An antibody Fv against a DUF2442 domain-containing protein

Our starting design is an antibody Fv that sits with both its heavy chain (HC) and its light chain (LC) against a DUF2442 domain-containing protein from a Flavobacteriales bacterium. Every structure and binding outcome here is computed, and none comes from measurement.

The target sequence is: MSTRKPIIQDPVNALIREHGVRITAVHAIKDANLLLVMLNSGRLEFPLDSFQRLAKATAAQLSRYELLPDGAGVEWPELDEHLSLRGFLLSTMSRMLTRPTRTVSRRSKRAVA

The starting Fv is: VH: EVQLVESGGGLIQPGGSLRLSCAASGFTFSSYRMSWVRQAPGKGLEWVSVIRASGSTSYADSVKGRFTISRDNSKNTLYLQMSSLRAEDTAVYYCAREQSLMLAYWGQGTMVTVSS VL: DIQMTQSPFTLSASVGDRVTITCRASQSVSNDVNWYQQKPGKAPKLLIYAGFYLQSGVPSRFSGSESGTDFTLTISSLQPEDFATYYCQQDYSLPYTFGQGTKVEIK

The predicted pose of the binder on its target:
Amino acid sequence: MSTRKPIIQDPVNALIREHGVRITAVHAIKDANLLLVMLNSGRLEFPLDSFQRLAKATAAQLSRYELLPDGAGVEWPELDEHLSLRGFLLSTMSRMLTRPTRTVSRRSKRAVA
Amino acid sequence: EVQLVESGGGLIQPGGSLRLSCAASGFTFSSYRMSWVRQAPGKGLEWVSVIRASGSTSYADSVKGRFTISRDNSKNTLYLQMSSLRAEDTAVYYCAREQSLMLAYWGQGTMVTVSS
Amino acid sequence: DIQMTQSPFTLSASVGDRVTITCRASQSVSNDVNWYQQKPGKAPKLLIYAGFYLQSGVPSRFSGSESGTDFTLTISSLQPEDFATYYCQQDYSLPYTFGQGTKVEIK
């Protein structure tokens, strides 16, 4: 080990830091089964029904979300739903690669449950 | 401004019971996960229990079956009913409001001493 | 249960020093590690969440980093108000678990 071993950062978080990626808003469109995750650099799209707690919610409930500082994630507190930017990015990469076994990475489902 | 104020601590003998309260203000109480975290004197932090907006609960193994977390949304108050108390339950008990699972807001704590 | 092993237990440093505290999770916790500061007689205060993000109002001299199951809190230039005990904590799964703490003493 060099006198200070390099810390090998999480590759997704390294890209987030390098490019300053952050969530700026989310839009849930129930009729289209769509969750839009707006970034400062673009947008991501997900099936709304891939998020069970969001799929069951009313449009009014879906509009009551909070962004974490620095756009690191989004929370719907009344729905007990907590999703991270890292998780959205991993899911997007999986879907672009057409890997059917990849699932959306959430903050811990055991802690959320 | 989020405010959390614990009360109900005191001196109790082993085997006794005690109910802690946490008065909450400055946020929509019913919408958030609420946790109890304790700290024995001179020791580290130990998570005790959580109650979710749905009312569902989870407990640390060390208190399971002896402690009951509850909430009264009409009074904006979180409770911890403690029974079958033991010396190792001696601690400052903190109320915390979660933000995306993080323990982001804390009360000042209330001291529980279990001693013969 | 996930164990969080924190080191060192105690450190002494001078104002202006760079301070590094480490924490190892007993299994993968993704990046779901938080850091807290606690001053005597006070409740803990959240400093860092999800491995590296600063909580609102936390000075930029604090930073977090992560590599696998190893997590680090760094204070780039120690200030007198940074005398405190620091805790890492995972929120990946219940029960939430904390490291045993690191007491930072100002020389």
């Amino acid at each position: 080990m060099s006198t200070r071993k390099p810390i090998i950062q999480d590759p997704v978080n390294a890209l987030i830091r390098e490019h300053g990626v952050r969530i700026t808003a989310v839009h849930a469109i129930k009729d289209a089964n769509l969750l839009l995750v707006m970034l400062n650099s673009g947008r991501l799209e997900f099936p709304l029904d891939s998020f069970q707690r969001l799929a069951k919610a009313t449009a009014a409930q879906l509009s009551r979300y909070e962004l974490l500082p620095d756009g690191a994630g989004v929370e719907w507190p009344e729905l007990d739903e907590h999703l991270s930017l890292r998780g959205f990015l991993l899911s997007t990469m999986s879907r672009m690669l057409t890997r059917p076994t990849r699932t959306v990475s959430r903050r811990s489902k055991r802690a959320v449950a | 401004e989020v405010q959390l104020v614990e009360s109900g601590g005191g001196l109790i003998q082993p085997g006794g019971s005690l109910r802690l309260s946490c008065a909450a203000s400055g946020f929509t109480f019913s919408s958030y996960r609420m946790s109890w975290v304790r700290q024995a004197p001179g020791k580290g932090l130990e998570w005790v229990s959580v109650i979710r907006a749905s009312g569902s609960t989870s407990y640390a193994d060390s208190v399971k079956g002896r402690f009951t977390i509850s909430r009264d949304n009409s009074k904006n108050t979180l409770y911890l009913q403690m029974s079958s108390l033991r010396a190792e339950d001696t601690a400052v008990y903190y109320c915390a409001r979660e933000q995306s699972l993080m323990l982001a807001y804390w009360g000042q704590g209330t001291m529980v001493t279990v001693s013969s | 249960d996930i164990q969080m092993t924190q080191s060192p237990f105690t450190l002494s440093a001078s104002v202006g020093d760079r301070v590094t505290i480490t924490c190892r999770a007993s299994q993968s916790v993704s990046n779901d590690v938080n850091w807290y500061q606690q001053k005597p007689g006070k409740a803990p205060k959240l400093l860092i969440y999800a491995g590296f993000y600063l909580q609102s109002g936390v000075p930029s001299r604090f930073s977090g980093s992560e590599s696998g199951t190893d997590f680090t809190l760094t204070i780039s230039s120690l200030q007198p108000e940074d005398f405190a005990t620091y805790y890492c904590q995972q929120d990946y799964s219940l029960p939430y678990t904390f490291g045993q703490g690191t007491k930072v003493e100002i020389k």

We number each chain sequentially, without an antibody numbering scheme. Binder residues carry HC or LC, and unlabelled residues are the target's.

The heavy chain's CDR-H1 lies along P77, E78 and D80, while CDR-H3 reaches L68, E75 and H82. The light chain covers the loop at P69 to A72 and the helix bearing N13 and R17, and its framework joins in, with LC E66 pairing with R17. We compare each design with the incumbent, the best one so far.

We begin with HC R33E. This CDR-H1 arginine rests against D80 and forms a salt bridge with it. With the substitution introduced, predicted affinity for the target falls steeply. The variant has no reliable placement on the target, so we cannot read its contacts. Most likely, facing a carboxylate with another carboxylate turns attraction into repulsion. We keep the arginine.

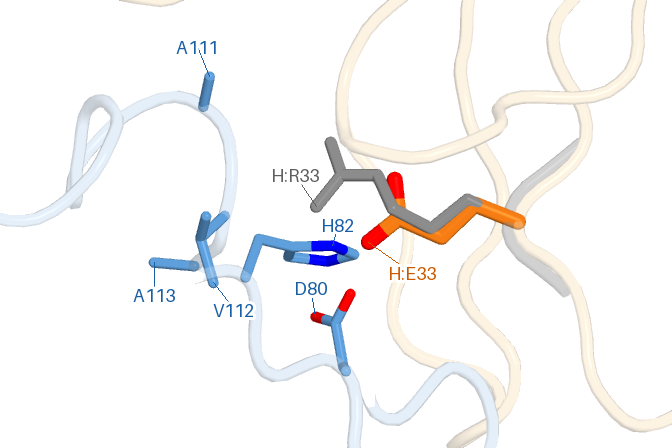
HC R33E laid onto the earlier pose near D80, H82 and A111 to A113, with the old side chain gray, the new one orange and target residues blue. Dashes in these pictures mark polar contacts in a single prediction; some don't hold up in repeat predictions, and the text doesn't count them.

Next is HC S100Y, in CDR-H3. The serine touches L68, and its backbone hydrogen bonds to E75 and R107. The modelled interaction with the target is essentially unaffected. Tyrosine keeps the L68 contact and E75 bond, reaches G73, V74, H82, L83 and S84, and hydrogen bonds to the backbone of L83 and S84. But the pose shifts, LC N31 lets go of D10, and LC D91 loses its salt bridge to R107. Gains and losses may cancel, and the incumbent stays.

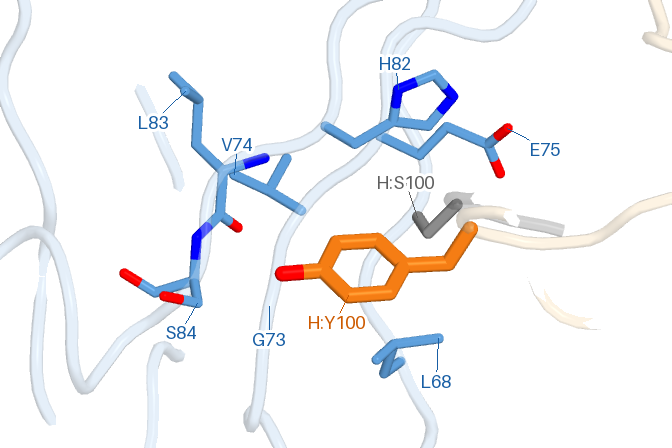
HC S100Y among L68, G73, V74, E75, H82, L83 and S84.

HC L103F changes a CDR-H3 leucine that has no steady target contact. Swapping in phenylalanine is expected to leave the Fv a weaker binder. The new ring makes no steady contact either, yet R107 loses its bonds to HC S100 and LC D91. Perhaps the extra bulk disturbs how the loop is supported. The leucine remains.

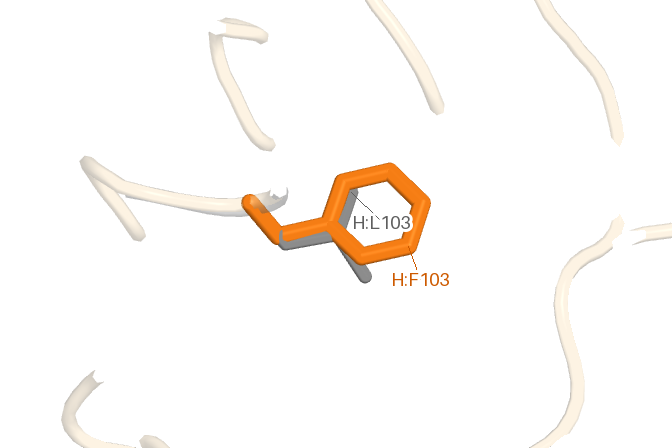
HC L103F, with no target residue close enough to draw.

Now take HC S100F, again replacing the serine that touches L68 and bonds through its backbone to E75 and R107. Relative to the incumbent, it makes the predicted interaction stronger. The ring settles among L68, G73, V74, H82, L83 and S84, and the E75 bond survives, although the bridge from LC D91 to R107 goes. Phenylalanine seems to fill a pocket that serine leaves largely empty, without the hydroxyl that may have pushed the tyrosine variant into a shifted pose. This becomes the incumbent.

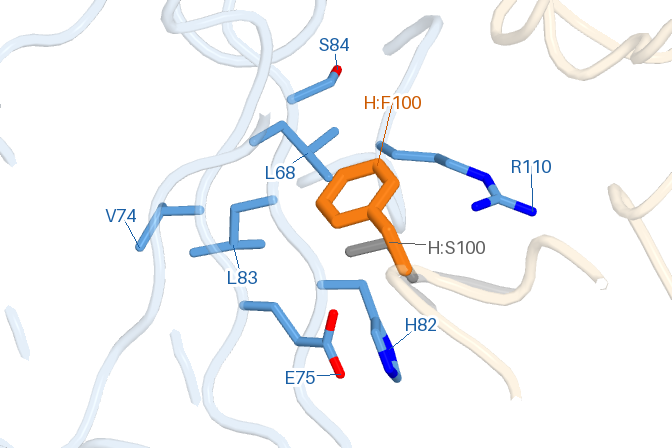
HC S100F with L68, V74, E75, H82, L83, S84 and R110.

LC Y53M replaces a CDR-L2 tyrosine lying against D70 and A72. Assessed for binding, the variant is predicted to hold the target far less strongly than the incumbent. No convincing complex emerges. A flexible methionine probably cannot reproduce the broad, rigid face that tyrosine offers this loop, so we retain tyrosine.

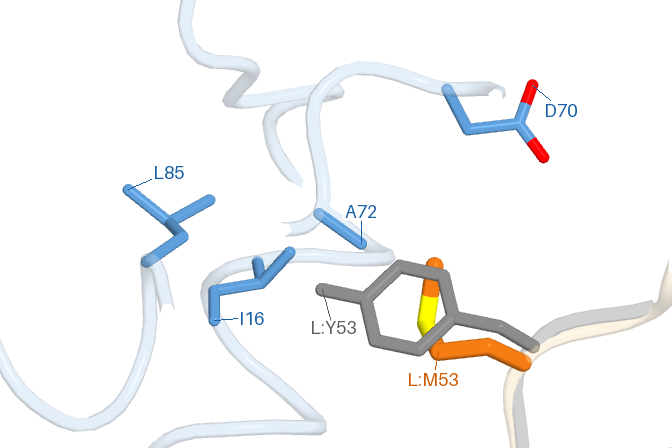
LC Y53M laid onto the earlier pose beside I16, D70, A72 and L85.

Next door, LC F52Q changes the phenylalanine that leans on N13 and R17. With glutamine introduced, computed affinity drops sharply. The model cannot settle on a pose. An aromatic ring can stack against amide and guanidinium groups, and glutamine plausibly gives up that surface. The incumbent stands.

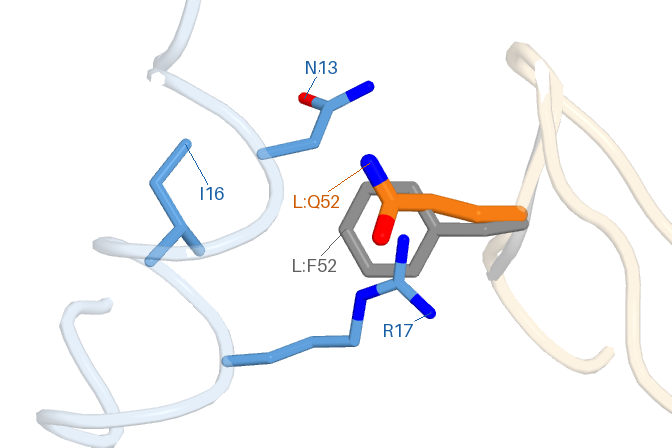
LC F52Q laid onto the earlier pose next to N13, I16 and R17.

The following design combines HC S54K, HC F100Y, HC L101G and LC N31D. In the incumbent, HC S54 has no steady contact, HC F100 occupies its pocket, HC L101 touches H82, and LC N31 touches R86. The predicted interaction suffers badly. There is no dependable pose to inspect. Glycine removes the side chain that meets H82 and could loosen CDR-H3, but we cannot assign the damage to any one substitution. None is carried forward.

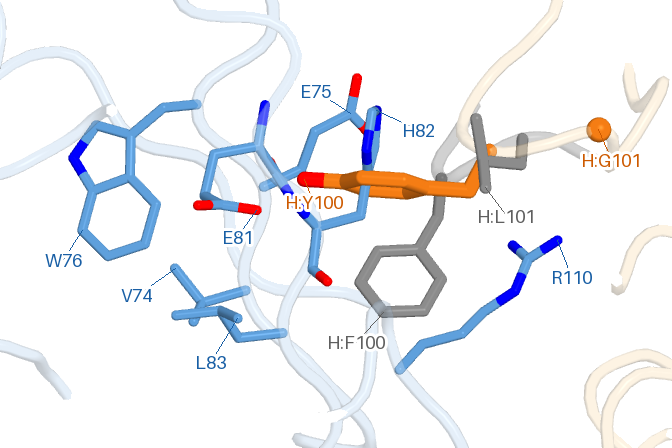
HC F100Y and HC L101G laid onto the earlier pose near V74, E75, W76, E81, H82, L83 and R110.

Here is HC S54K alone, at that CDR-H2 serine with no steady contact. Swapping it in should, by prediction, leave the Fv about as good a binder. Lysine only grazes E78, while HC F100 gains contact with E75 and LC N31 hydrogen bonds to N13. The charge suits this acidic edge but seems too peripheral to matter. We keep serine, and infer that lysine alone does not explain the combined design's result.

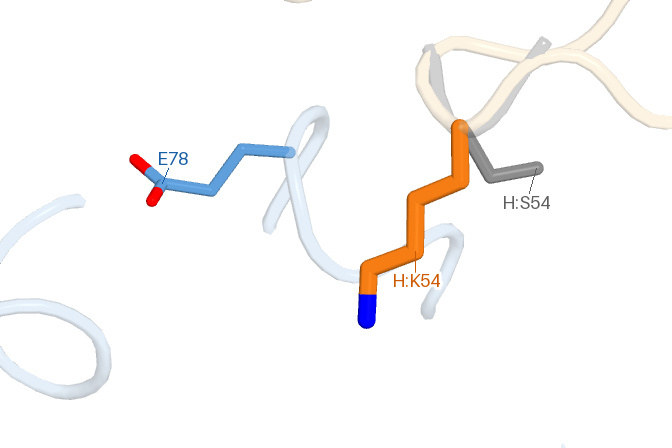
HC S54K beside E78.

HC Q99R replaces a CDR-H3 glutamine resting on L68. Relative to the incumbent, it makes the modelled interaction neither stronger nor weaker. Arginine brushes L68, P69 and E75, and a backbone hydrogen bond between LC E66 and D10 disappears. No salt bridge forms with E75, which may be why the charge earns nothing. The incumbent is unchanged.

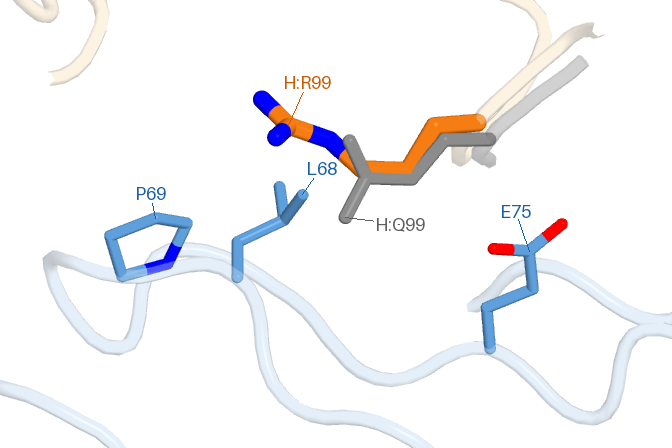
HC Q99R near L68, P69 and E75.

LC F52L returns us to the ring against N13 and R17. This variant is predicted to bind far less strongly than the incumbent. Its position on the target is unresolved. Since neither polar glutamine nor hydrophobic leucine substitutes, the ring's size and flatness probably matter more than hydrophobicity alone. Phenylalanine stays.

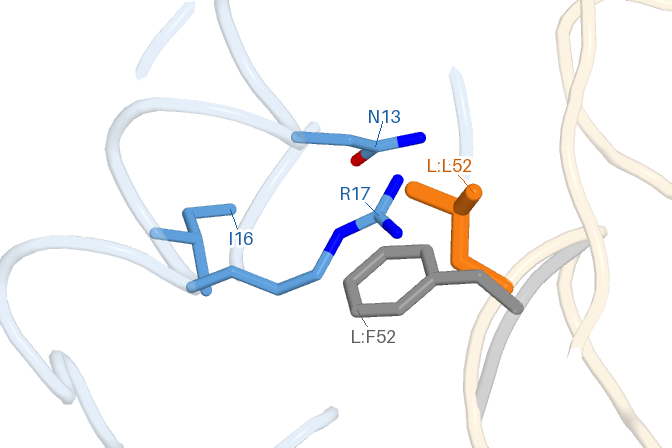
LC F52L laid onto the earlier pose by N13, I16 and R17.

HC S58D changes another CDR-H2 serine without a steady target contact. With aspartate introduced, predicted affinity rises. The aspartate has no steady partner either, though HC F100 gains contact with E75. That contact also appeared with HC S54K, to no benefit, so the contacts do not explain this result. We carry HC S58D forward.

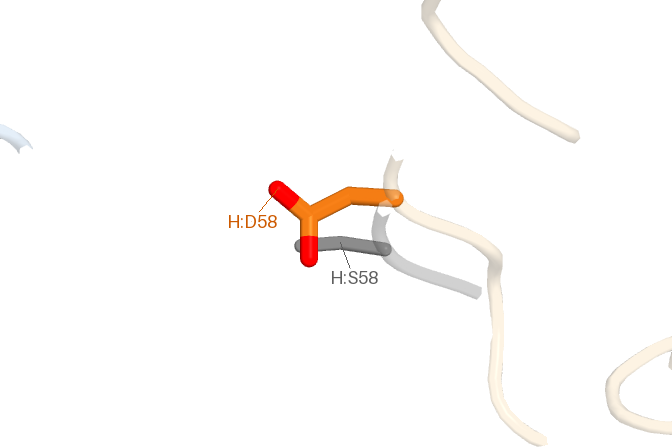
HC S58D, with no target residue within drawing range.

On that background come HC S56D, HC Q99R, HC M102Q and LC S93Q together. Neither serine has a steady contact, HC Q99 rests on L68, and HC M102 just brushes it. The computed interaction benefits. HC R99 now lies against L68 and P69, HC Q102 still skims L68, LC Q93 grazes K109, and HC D56 has no steady partner. Closer packing around P69 may help, but HC Q99R alone was neutral on the previous background, so credit belongs to the group. All four enter the incumbent.

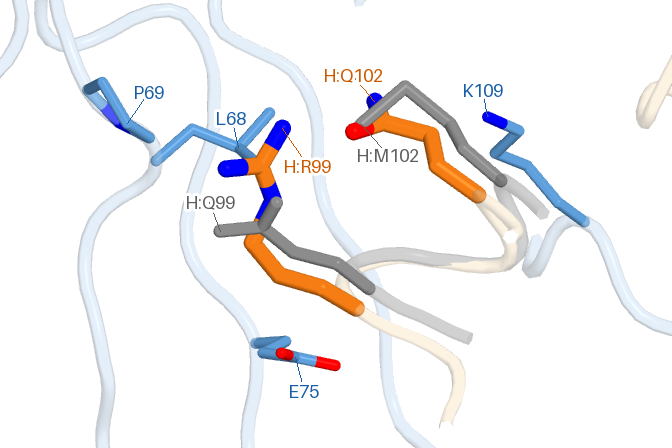
HC Q99R and HC M102Q with L68, P69, E75 and K109.

LC D91W replaces a CDR-L3 aspartate that now forms a salt bridge with K109. Swapping in tryptophan is expected to leave the Fv a weaker binder. The indole finds no steady contact, although LC N31 gains a hydrogen bond to D10. The target's basic tail probably prefers a complementary charge here to added bulk. We keep aspartate.

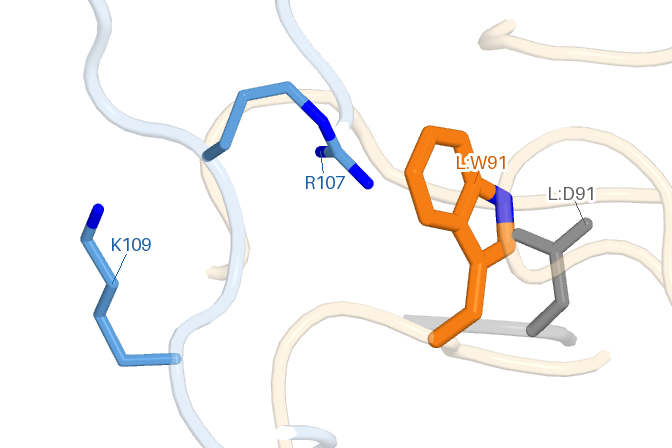
LC D91W near R107 and K109.

HC F100D changes the ring that sits among L68, G73 to E75 and H82 to S84. Relative to the incumbent, it makes the predicted interaction weaker. Aspartate keeps the backbone bond to E75 but otherwise touches only L68 and H82, and LC Y49 loses contact with L68. The likely costs are an underfilled pocket and a negative charge close to that of E75. The ring is retained.

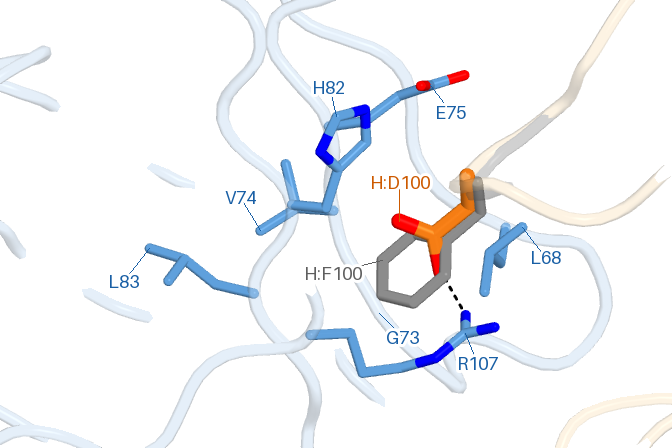
HC F100D among L68, G73, V74, E75, H82, L83 and R107.

Consider HC F100I, HC L101P, HC Q102R and LC Y92L together. Beforehand, HC F100 fills the pocket, HC L101 meets H82 and K109, HC Q102 skims L68, and LC Y92 skims K109. The variant is predicted to bind far less strongly than the incumbent. The pose shifts, and isoleucine keeps the backbone bond but reaches only E75 and H82. HC P101 and HC R102 have no steady contacts, and LC L92 just grazes A113. Lost pocket packing and a loop constrained by proline are plausible causes, which we cannot separate. The incumbent holds.

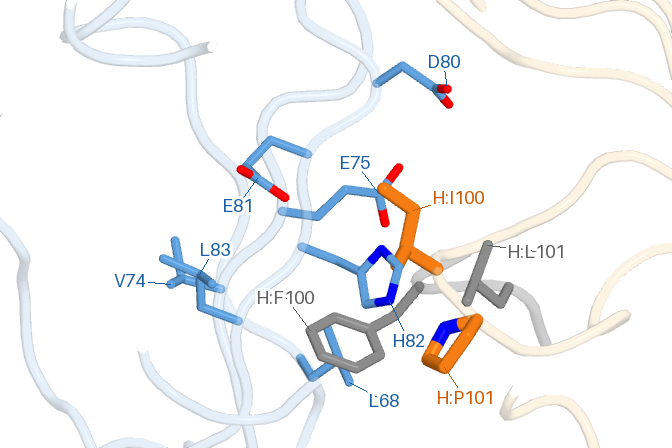
HC F100I and HC L101P with L68, V74, E75, D80, E81, H82 and L83.

The best design overall therefore carries HC S56D, HC S58D, HC Q99R, HC S100F, HC M102Q and LC S93Q. It is predicted to bind far better than the start, with a confidently modelled interface.

Its sequence is: VH: EVQLVESGGGLIQPGGSLRLSCAASGFTFSSYRMSWVRQAPGKGLEWVSVIRASGDTDYADSVKGRFTISRDNSKNTLYLQMSSLRAEDTAVYYCARERFLQLAYWGQGTMVTVSS VL: DIQMTQSPFTLSASVGDRVTITCRASQSVSNDVNWYQQKPGKAPKLLIYAGFYLQSGVPSRFSGSESGTDFTLTISSLQPEDFATYYCQQDYQLPYTFGQGTKVEIK

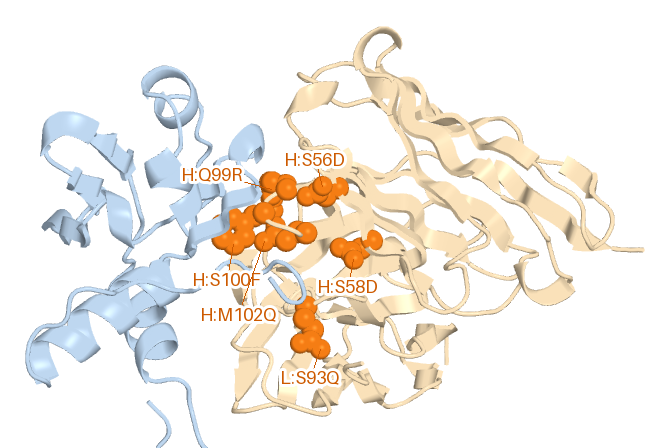
The whole final complex, with the target pale blue, the binder pale orange and side chains that differ from the start shown as orange spheres.

So what does this target want? The predictions favor phenylalanine at HC 100, filling the pocket between L68 and the strands bearing V74 and L83 while its backbone bonds to E75. They favor aromatic rings at LC 52, against N13 and R17, and at LC 53, against D70 and A72. They also favor complementary charges: arginine at HC 33 for D80, which HC R52 also engages in the final model, and aspartate at LC 91 for the basic tail. Aspartate at HC 58 helps for reasons we cannot see, and the other retained substitutions around the rim are supported only as a group.

The predictions argue against acids facing D80 or E75, against giving up the CDR-L2 rings, and against added bulk at HC 103 or LC 91. Glycine or proline at HC 101 also calls for caution, though each appears only alongside other substitutions.